Target, a DnaA C-terminal domain-containing protein from Pseudomonadota: MKEYIFKQYTENICTHLGIESSDLFVKSREAGVVEARQLLFYLCHDKRQMKFTEIKSYADKVGLVQDVSNIAHAVHSFKAKVDKDPDLLHIIQKLNKIEH

Starting nanobody: EVQLLESGGGLVQPGGSLRLSCAASGRTISSFALAWFRQAPGKERELVSEIISSGYTYYADSVKGRFTISRDNSKNTLYLQMNSLKPEDTAVYYCNADYIDDGEIIDYWGQGTLVTVSS

A model of the two together, with the target as the first chain:
């Protein structure tokens, strides 16, 4: 179930940004893609209570290989943005909708 | 096989403190990502705090500044120091440990220890 949720968040984010999921998973230093990956990890951790290691396991399977520490830092970074910008809460609510 | 055994729960007045312990056996905790979860009556289980092998820690907003997660690898034990307790902290607290084996998460849960914060 958690892996399905990870994939669903990936799809929701890509639809919102108008990109393919393959764009999200390739190595890219574009700020928008980096931030989108941070958002993916944040949703998994904050909204679905996935541990950092669980997120790493699912990310590894789609070729998004990162250390657990990097995932932890990404979640922390994005949470700080959410705490400062209430407009992000609206976007997060929209993206958090998961169909069964 | 890994077994996790929580202790330290109990009844405490608001503003009080408790220290939860989770003793692990079968495997050293240095190879695990470790966490505390809690479940209040009628609510979903929630992640309270987590510590990964590098030492990075996470705290839920509701407990940040009041709770401290730590581990002692020499005693193979995870701790949660809970200060300034509130009635909202009343829950069963669960110890959790996981690692990745051949691409899959293998996780273990303790039995839970009840914390009641009441006047």

The site is mostly helical. Target Phe52 offers an aromatic surface beside His45, the loop residue Lys51 offers a positive charge, and a largely polar stretch runs from Thr53 to Lys61. Numbering is sequential along each chain and follows no antibody scheme. Changed residues always belong to the binder, and the partners named for them belong to the target. All structures and binding effects here, however believable, are computed and not measured.

## Candidate 1

What do Y56W, N96G, D98S and G103E do together? Tyr56 in CDR2 rests on Phe52, Ala72 and His73. In CDR3, Asn96 hydrogen-bonds to Lys51, Asp98 binds Lys51 and Thr53, and the Gly103 backbone bonds to Ser57.

The modelled interface deteriorates sharply, with no reliable placement of the nanobody. Removing two polar partners of Lys51 may contribute.

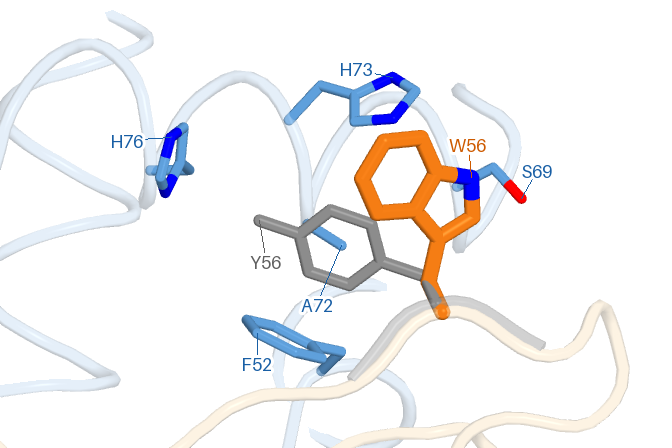
Y56W overlaid on the parent pose near Phe52, Ala72 and His73, with the old side chain gray, the new orange and target residues blue. Here and below, any dashes link polar atoms that lie close in one sampled model; the text follows the consensus of the predictions, so the two can differ.

## Candidate 2

How does Y58W fare in CDR2, where Tyr58 lies against His45 and Phe52?

The modelled interface improves, and this becomes the parent sequence. Trp58 keeps both partners, though binder Glu50 stops packing against Lys51. The broader ring probably covers this aromatic patch more fully.

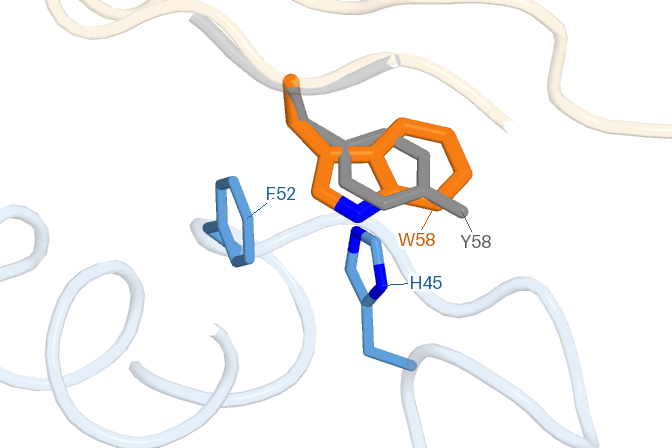
Y58W beside target His45 and Phe52.

## Candidate 3

What follows from I52L, Y56F, D98L and I105L? Ile52 in CDR2 touches Phe52, Val68 and Ser69, and Tyr56 touches Phe52 and Ala72. Asp98 binds Lys51 and Thr53, while Ile105 in CDR3 covers Thr53, Glu54 and Ser57.

The modelled interface deteriorates greatly, and the binding mode becomes uncertain. Three changes are conservative, so suspicion falls on the loss of Asp98's salt bridge.

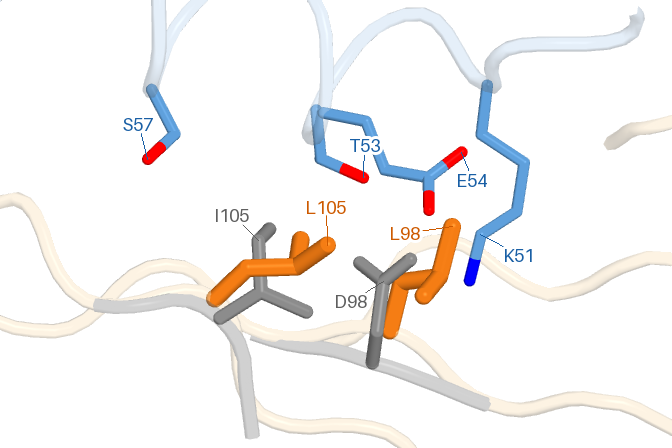
D98L and I105L overlaid on the parent pose near target Lys51, Thr53 and Glu54.

## Candidate 4

What about E50I alone? Glu50 in CDR2 hydrogen-bonds to His45 and the Phe52 backbone, and also leans on Phe52.

This single change makes the modelled interface deteriorate severely, leaving no dependable pose. Isoleucine's side chain cannot accept hydrogen bonds, which likely strands both polar partners.

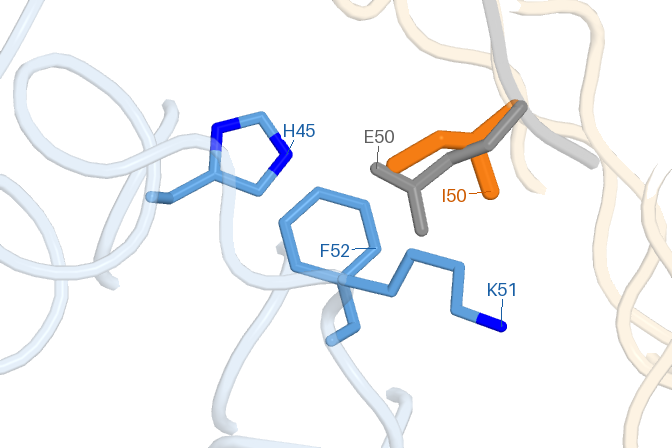
E50I overlaid on the parent pose near target His45 and Phe52.

## Candidate 5

Where do E50V, I52V, N96Y and G103Y lead? Glu50 bonds to His45 and Phe52, Ile52 meets Phe52, Val68 and Ser69, Asn96 bonds to Lys51, and the Gly103 backbone to Ser57.

Again the modelled interface deteriorates badly, without a trustworthy arrangement. Valine, like isoleucine, cannot replace Glu50's hydrogen bonds, which may be reason enough.

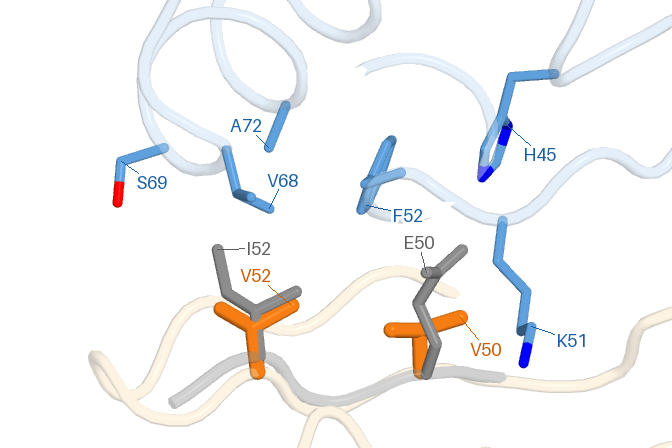
I52V and E50V overlaid on the parent pose near target His45, Phe52 and Val68.

## Candidate 6

What happens with W58T, which replaces the ring lying on His45 and Phe52?

The modelled interface deteriorates steeply. Thr58 still touches both residues, and binder Ile100 gains contact with Thr53, so the partners alone do not explain it. Threonine presumably buries much less surface than a ring.

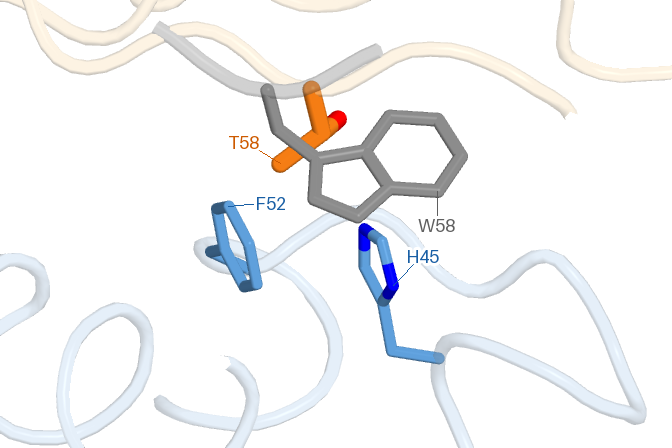
W58T beside target His45 and Phe52.

## Candidate 7

How do A35E and G103R affect things? Ala35 in CDR1 only grazes Lys51, and Gly103 bonds to Ser57 through its backbone.

Together they improve the modelled interface, and both enter the parent sequence. Glu35 packs against Lys51, while Arg103 keeps the backbone bond and reaches Asp60 and Lys61. Binder Ile52 loses Phe52, and Asn96 retains only its hydrogen bond to Lys51. Longer side chains near opposite charges may help, though neither change is tested alone.

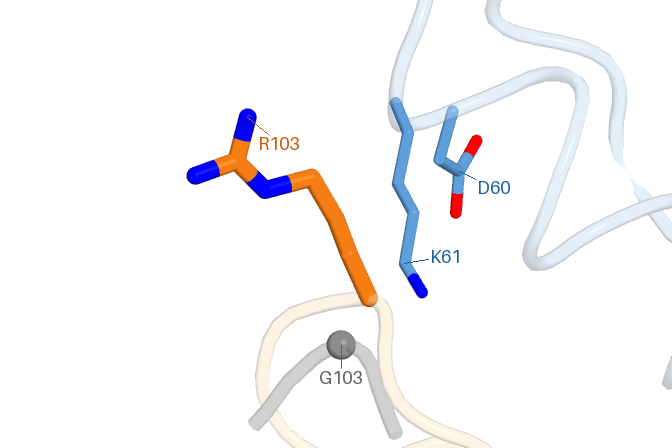
G103R beside target Asp60 and Lys61.

## Candidate 8

What comes of E35A, W58Y, I100V and I105V? Glu35 touches Lys51, and Trp58 touches His45 and Phe52. In CDR3, Ile100 spans Thr53, Lys56 and Ser57, and Ile105 meets Thr53 and Glu54.

The modelled interface deteriorates drastically, and no convincing complex emerges. Every side chain shrinks, so the combined loss of packing is a plausible cause.

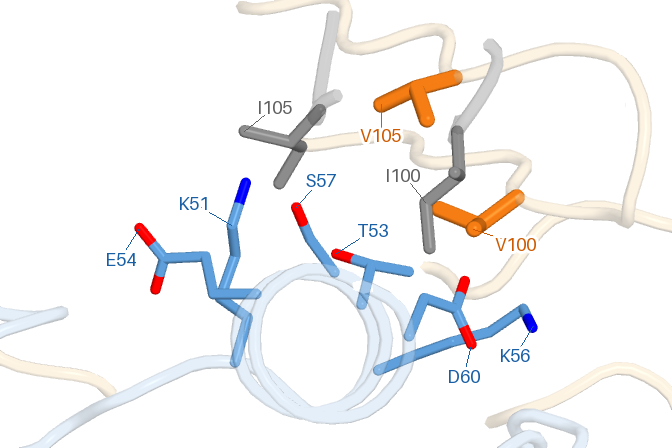
I100V and I105V near target Thr53, Glu54, Lys56 and Ser57.

## Candidate 9

What is the effect of Y56F, D98M, I100L and R103N? Tyr56 rests on Phe52 and Ala72, Asp98 binds Lys51 and Thr53, Ile100 spans Thr53, Lys56 and Ser57, and Arg103 meets Ser57, Asp60 and Lys61.

The modelled interface deteriorates heavily, with the nanobody's position unresolved. Methionine cannot form Asp98's salt bridge, although the other changes may share responsibility.

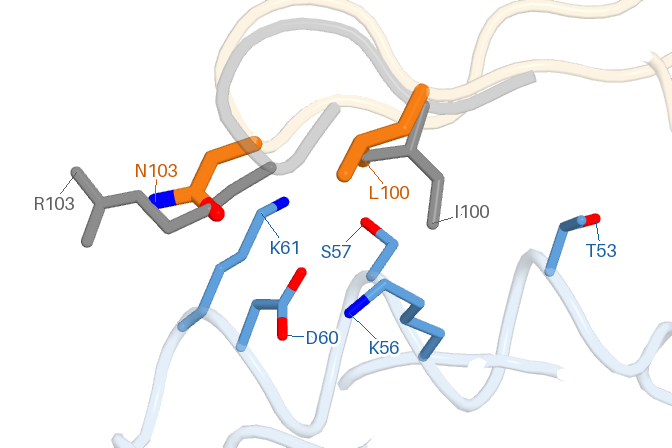
I100L and R103N overlaid on the parent pose near target Lys56, Ser57 and Asp60.

## Candidate 10

And Y56F with D98L? Tyr56 contacts Phe52 and Ala72, while Asp98 forms a salt bridge with Lys51 and a hydrogen bond with Thr53.

The pair makes the modelled interface deteriorate sharply, yielding no credible pose. Phenylalanine preserves the ring, so placing leucine against a charged partner seems the likelier cause.

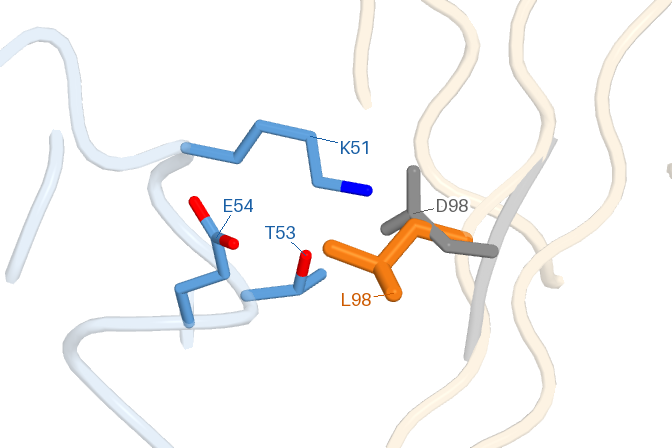
D98L overlaid on the parent pose near target Lys51 and Thr53.

## Candidate 11

How does the set E50D, Y56G, N96F and I105L behave? Glu50 bonds to His45 and Phe52, Tyr56 covers Phe52 and Ala72, Asn96 bonds to Lys51, and Ile105 touches Thr53 and Glu54.

The modelled interface deteriorates greatly, and its geometry is uncertain. Aspartate may fall short of Glu50's partners and glycine removes a ring, but these effects cannot be separated.

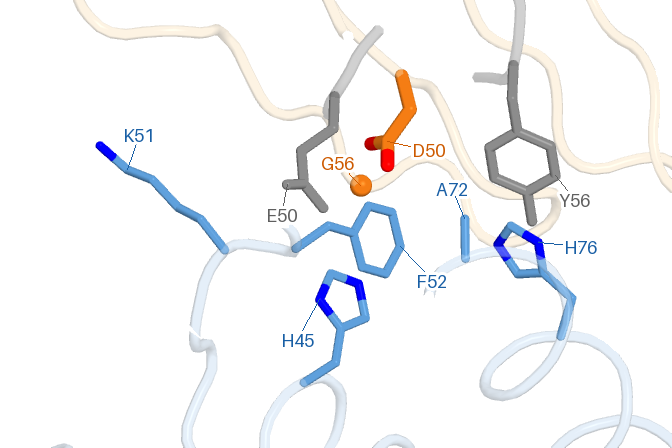
E50D and Y56G near target His45, Phe52 and Ala72.

## Candidate 12

What do S31N, S54D, Y99R and I105V bring? Ser31 in CDR1 and Tyr99 in CDR3 have no lasting partners, Ser54 in CDR2 brushes Ser69, and Ile105 touches Thr53 and Glu54.

The modelled interface improves, and all four pass into the parent sequence. Asp54 hydrogen-bonds to Ser69, Val105 keeps both partners, and Asn31 and Arg99 make no stable contact. The bond, which Ser54 also makes in the starting design, is a possible but unproven explanation.

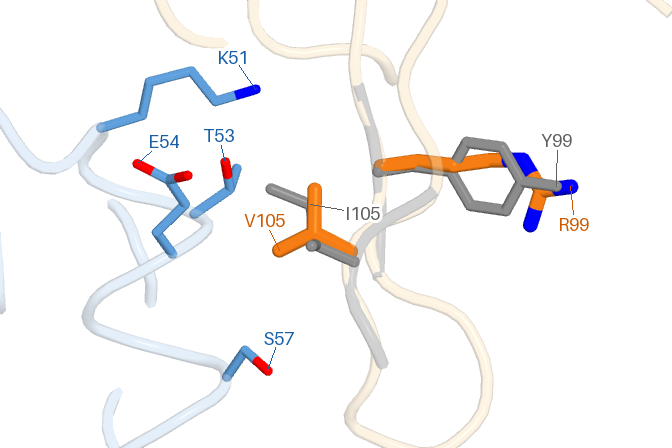
I105V and Y99R with target Lys51, Thr53, Glu54 and Ser57.

## Candidate 13

What does E35W do where Glu35 sits against Lys51?

The modelled interface deteriorates severely, with no reliable docking. A bulky neutral ring probably crowds the lysine and the binder residues around it.

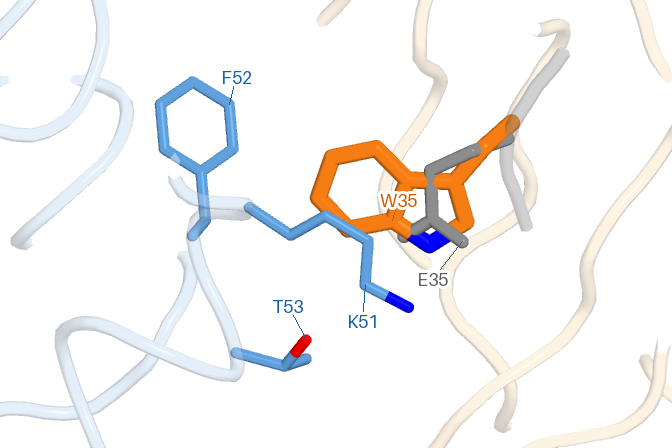
E35W near target Lys51, Phe52 and Thr53.

## Candidate 14

What results from E35A, I100D, R103G and E104D? Glu35 touches Lys51, Ile100 spans Thr53, Lys56 and Ser57, Arg103 meets Ser57 and Asp60, and Glu104 in CDR3 forms a salt bridge with Lys61.

The modelled interface deteriorates markedly. Ala35 and Asp104 have no lasting partners, Gly103 keeps only the Ser57 bond, and Asp100 contacts Val68 instead. Shorter side chains and a displaced CDR3 may both contribute.

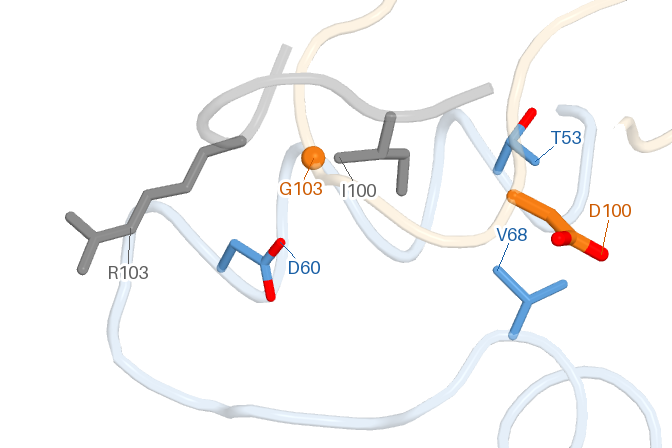
I100D and R103G near target Thr53, Asp60 and Val68, with the parent overlaid on the new pose.

## Candidate 15

How do I52N, Y56Q, V105Y and D107W turn out? Ile52 touches Val68 and Ser69, Tyr56 touches Phe52 and Ala72, Val105 meets Thr53 and Glu54, and Asp107 in CDR3 pairs with Lys51.

The modelled interface deteriorates drastically, leaving the pose in doubt. Weaker CDR2 packing, added CDR3 bulk and a lost salt bridge are all possible causes.

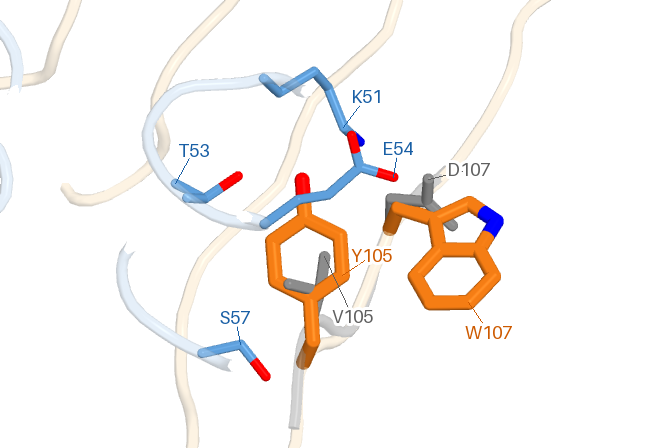
V105Y and D107W overlaid on the parent pose near target Lys51, Thr53 and Glu54.

## Candidate 16

What about E35Q and I100E, where Glu35 meets Lys51 and Ile100 lies along Thr53, Lys56 and Ser57?

The modelled interface deteriorates. Gln35 still touches Lys51, but Glu100 moves to Val68, as aspartate does. Among other shifts, binder Trp58 loses Phe52 and framework Asp61 loses its salt bridge with Lys79. An acid at position 100 may unsettle the fit, though Glu35's charge is also gone.

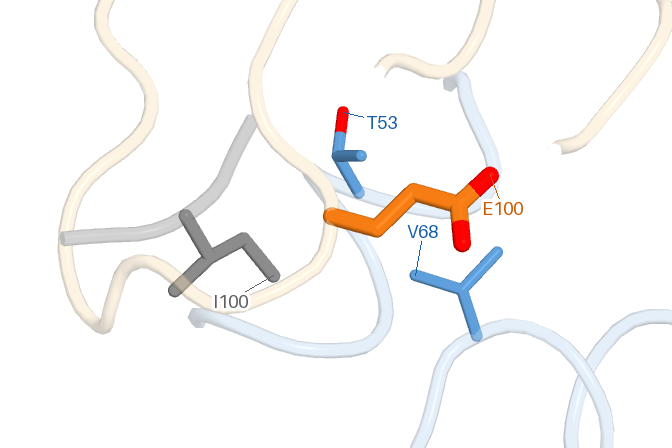
I100E near target Thr53 and Val68, with the parent overlaid on the new pose.

## Candidate 17

What does D98L do by itself, given Asp98's bonds to Lys51 and Thr53?

The modelled interface deteriorates sharply, with no dependable placement. Leucine can make neither bond, and this change alone could account for the earlier candidates that carry it.

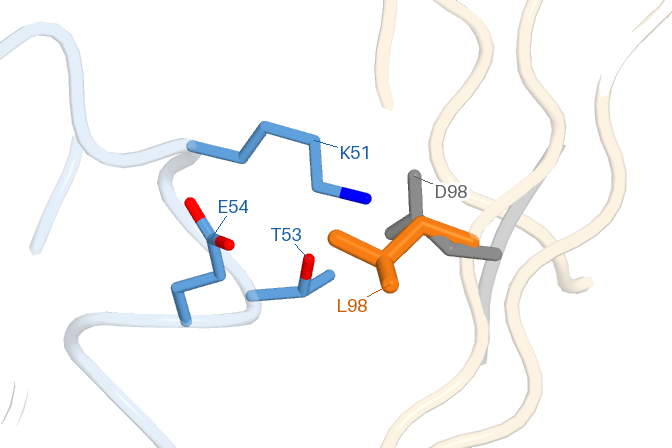
D98L overlaid on the parent pose near target Lys51, Thr53 and Glu54.

## Candidate 18

How does Y56H compare, where Tyr56 rests on Phe52 and Ala72?

The modelled interface holds about steady, and the parent sequence keeps tyrosine. His56 retains Ala72 and gives up Phe52, but packs against and hydrogen-bonds to His76. The gain and loss seem to cancel.

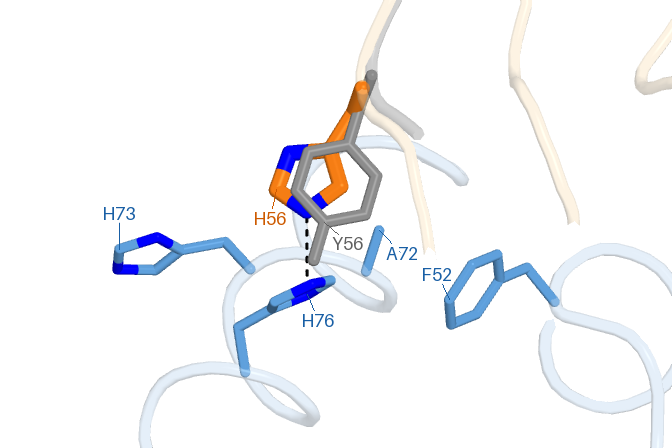
Y56H beside target Phe52, Ala72 and His76.

## Candidate 19

What follows from A33T and V105N? Ala33 in CDR1 just reaches Thr53, and Val105 packs against Thr53 and Glu54.

The modelled interface deteriorates. Thr33 gains packing on Thr53, but Asn105 merely skims Ser57. Binder Arg103 loses Ser57 and Asp60, and Glu104 loses Lys61. A hydrophobic residue at 105 may brace this loop, although the changes are not tested separately.

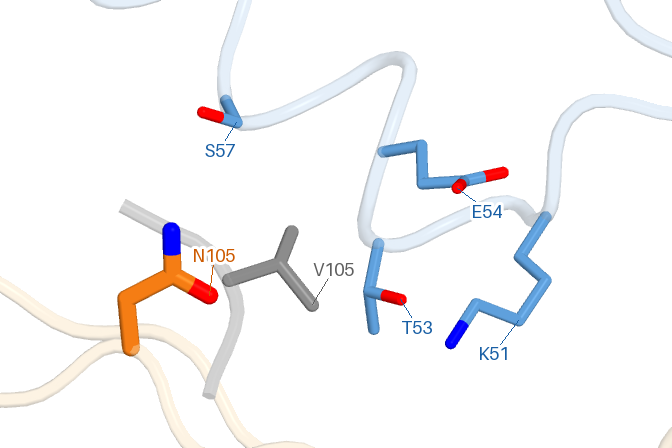
V105N near target Thr53, Glu54 and Ser57.

## The resulting design

Candidate 12 is the best overall, carrying S31N, A35E, S54D, Y58W, Y99R, G103R and I105V. Its modelled interface improves greatly on the start and is predicted with confidence.

Its sequence: EVQLLESGGGLVQPGGSLRLSCAASGRTISNFALEWFRQAPGKERELVSEIISDGYTWYADSVKGRFTISRDNSKNTLYLQMNSLKPEDTAVYYCNADRIDDREVIDYWGQGTLVTVSS

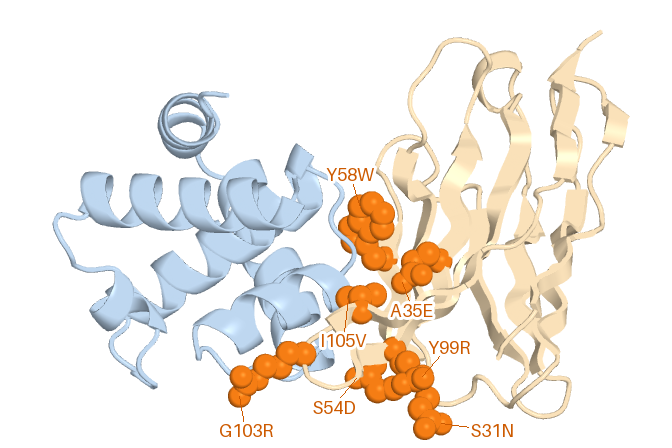
The final complex, with the target pale blue, the binder pale orange and side chains that differ from the start as orange spheres.

What does this target want from a binder? Single changes give the clearest guidance. The predictions favor glutamate at binder position 50 for target His45 and the Phe52 backbone, aspartate at 98 for Lys51 and Thr53, and a broad ring at 58, preferably tryptophan, over His45 and Phe52. Position 56 accepts tyrosine or histidine.

Evidence from combined changes is less certain. It favors surrounding target Lys51 with binder Glu35, Asn96 and Asp107, and keeping hydrophobic side chains at 52, 100 and 105. Binder Asp54, Arg103 and Glu104 suit target Ser69, Asp60 and Lys61, respectively.

The predictions argue against hydrophobic replacements at 50 or 98, a small side chain at 58, tryptophan at 35 and, more tentatively, an acid at 100 or asparagine at 105.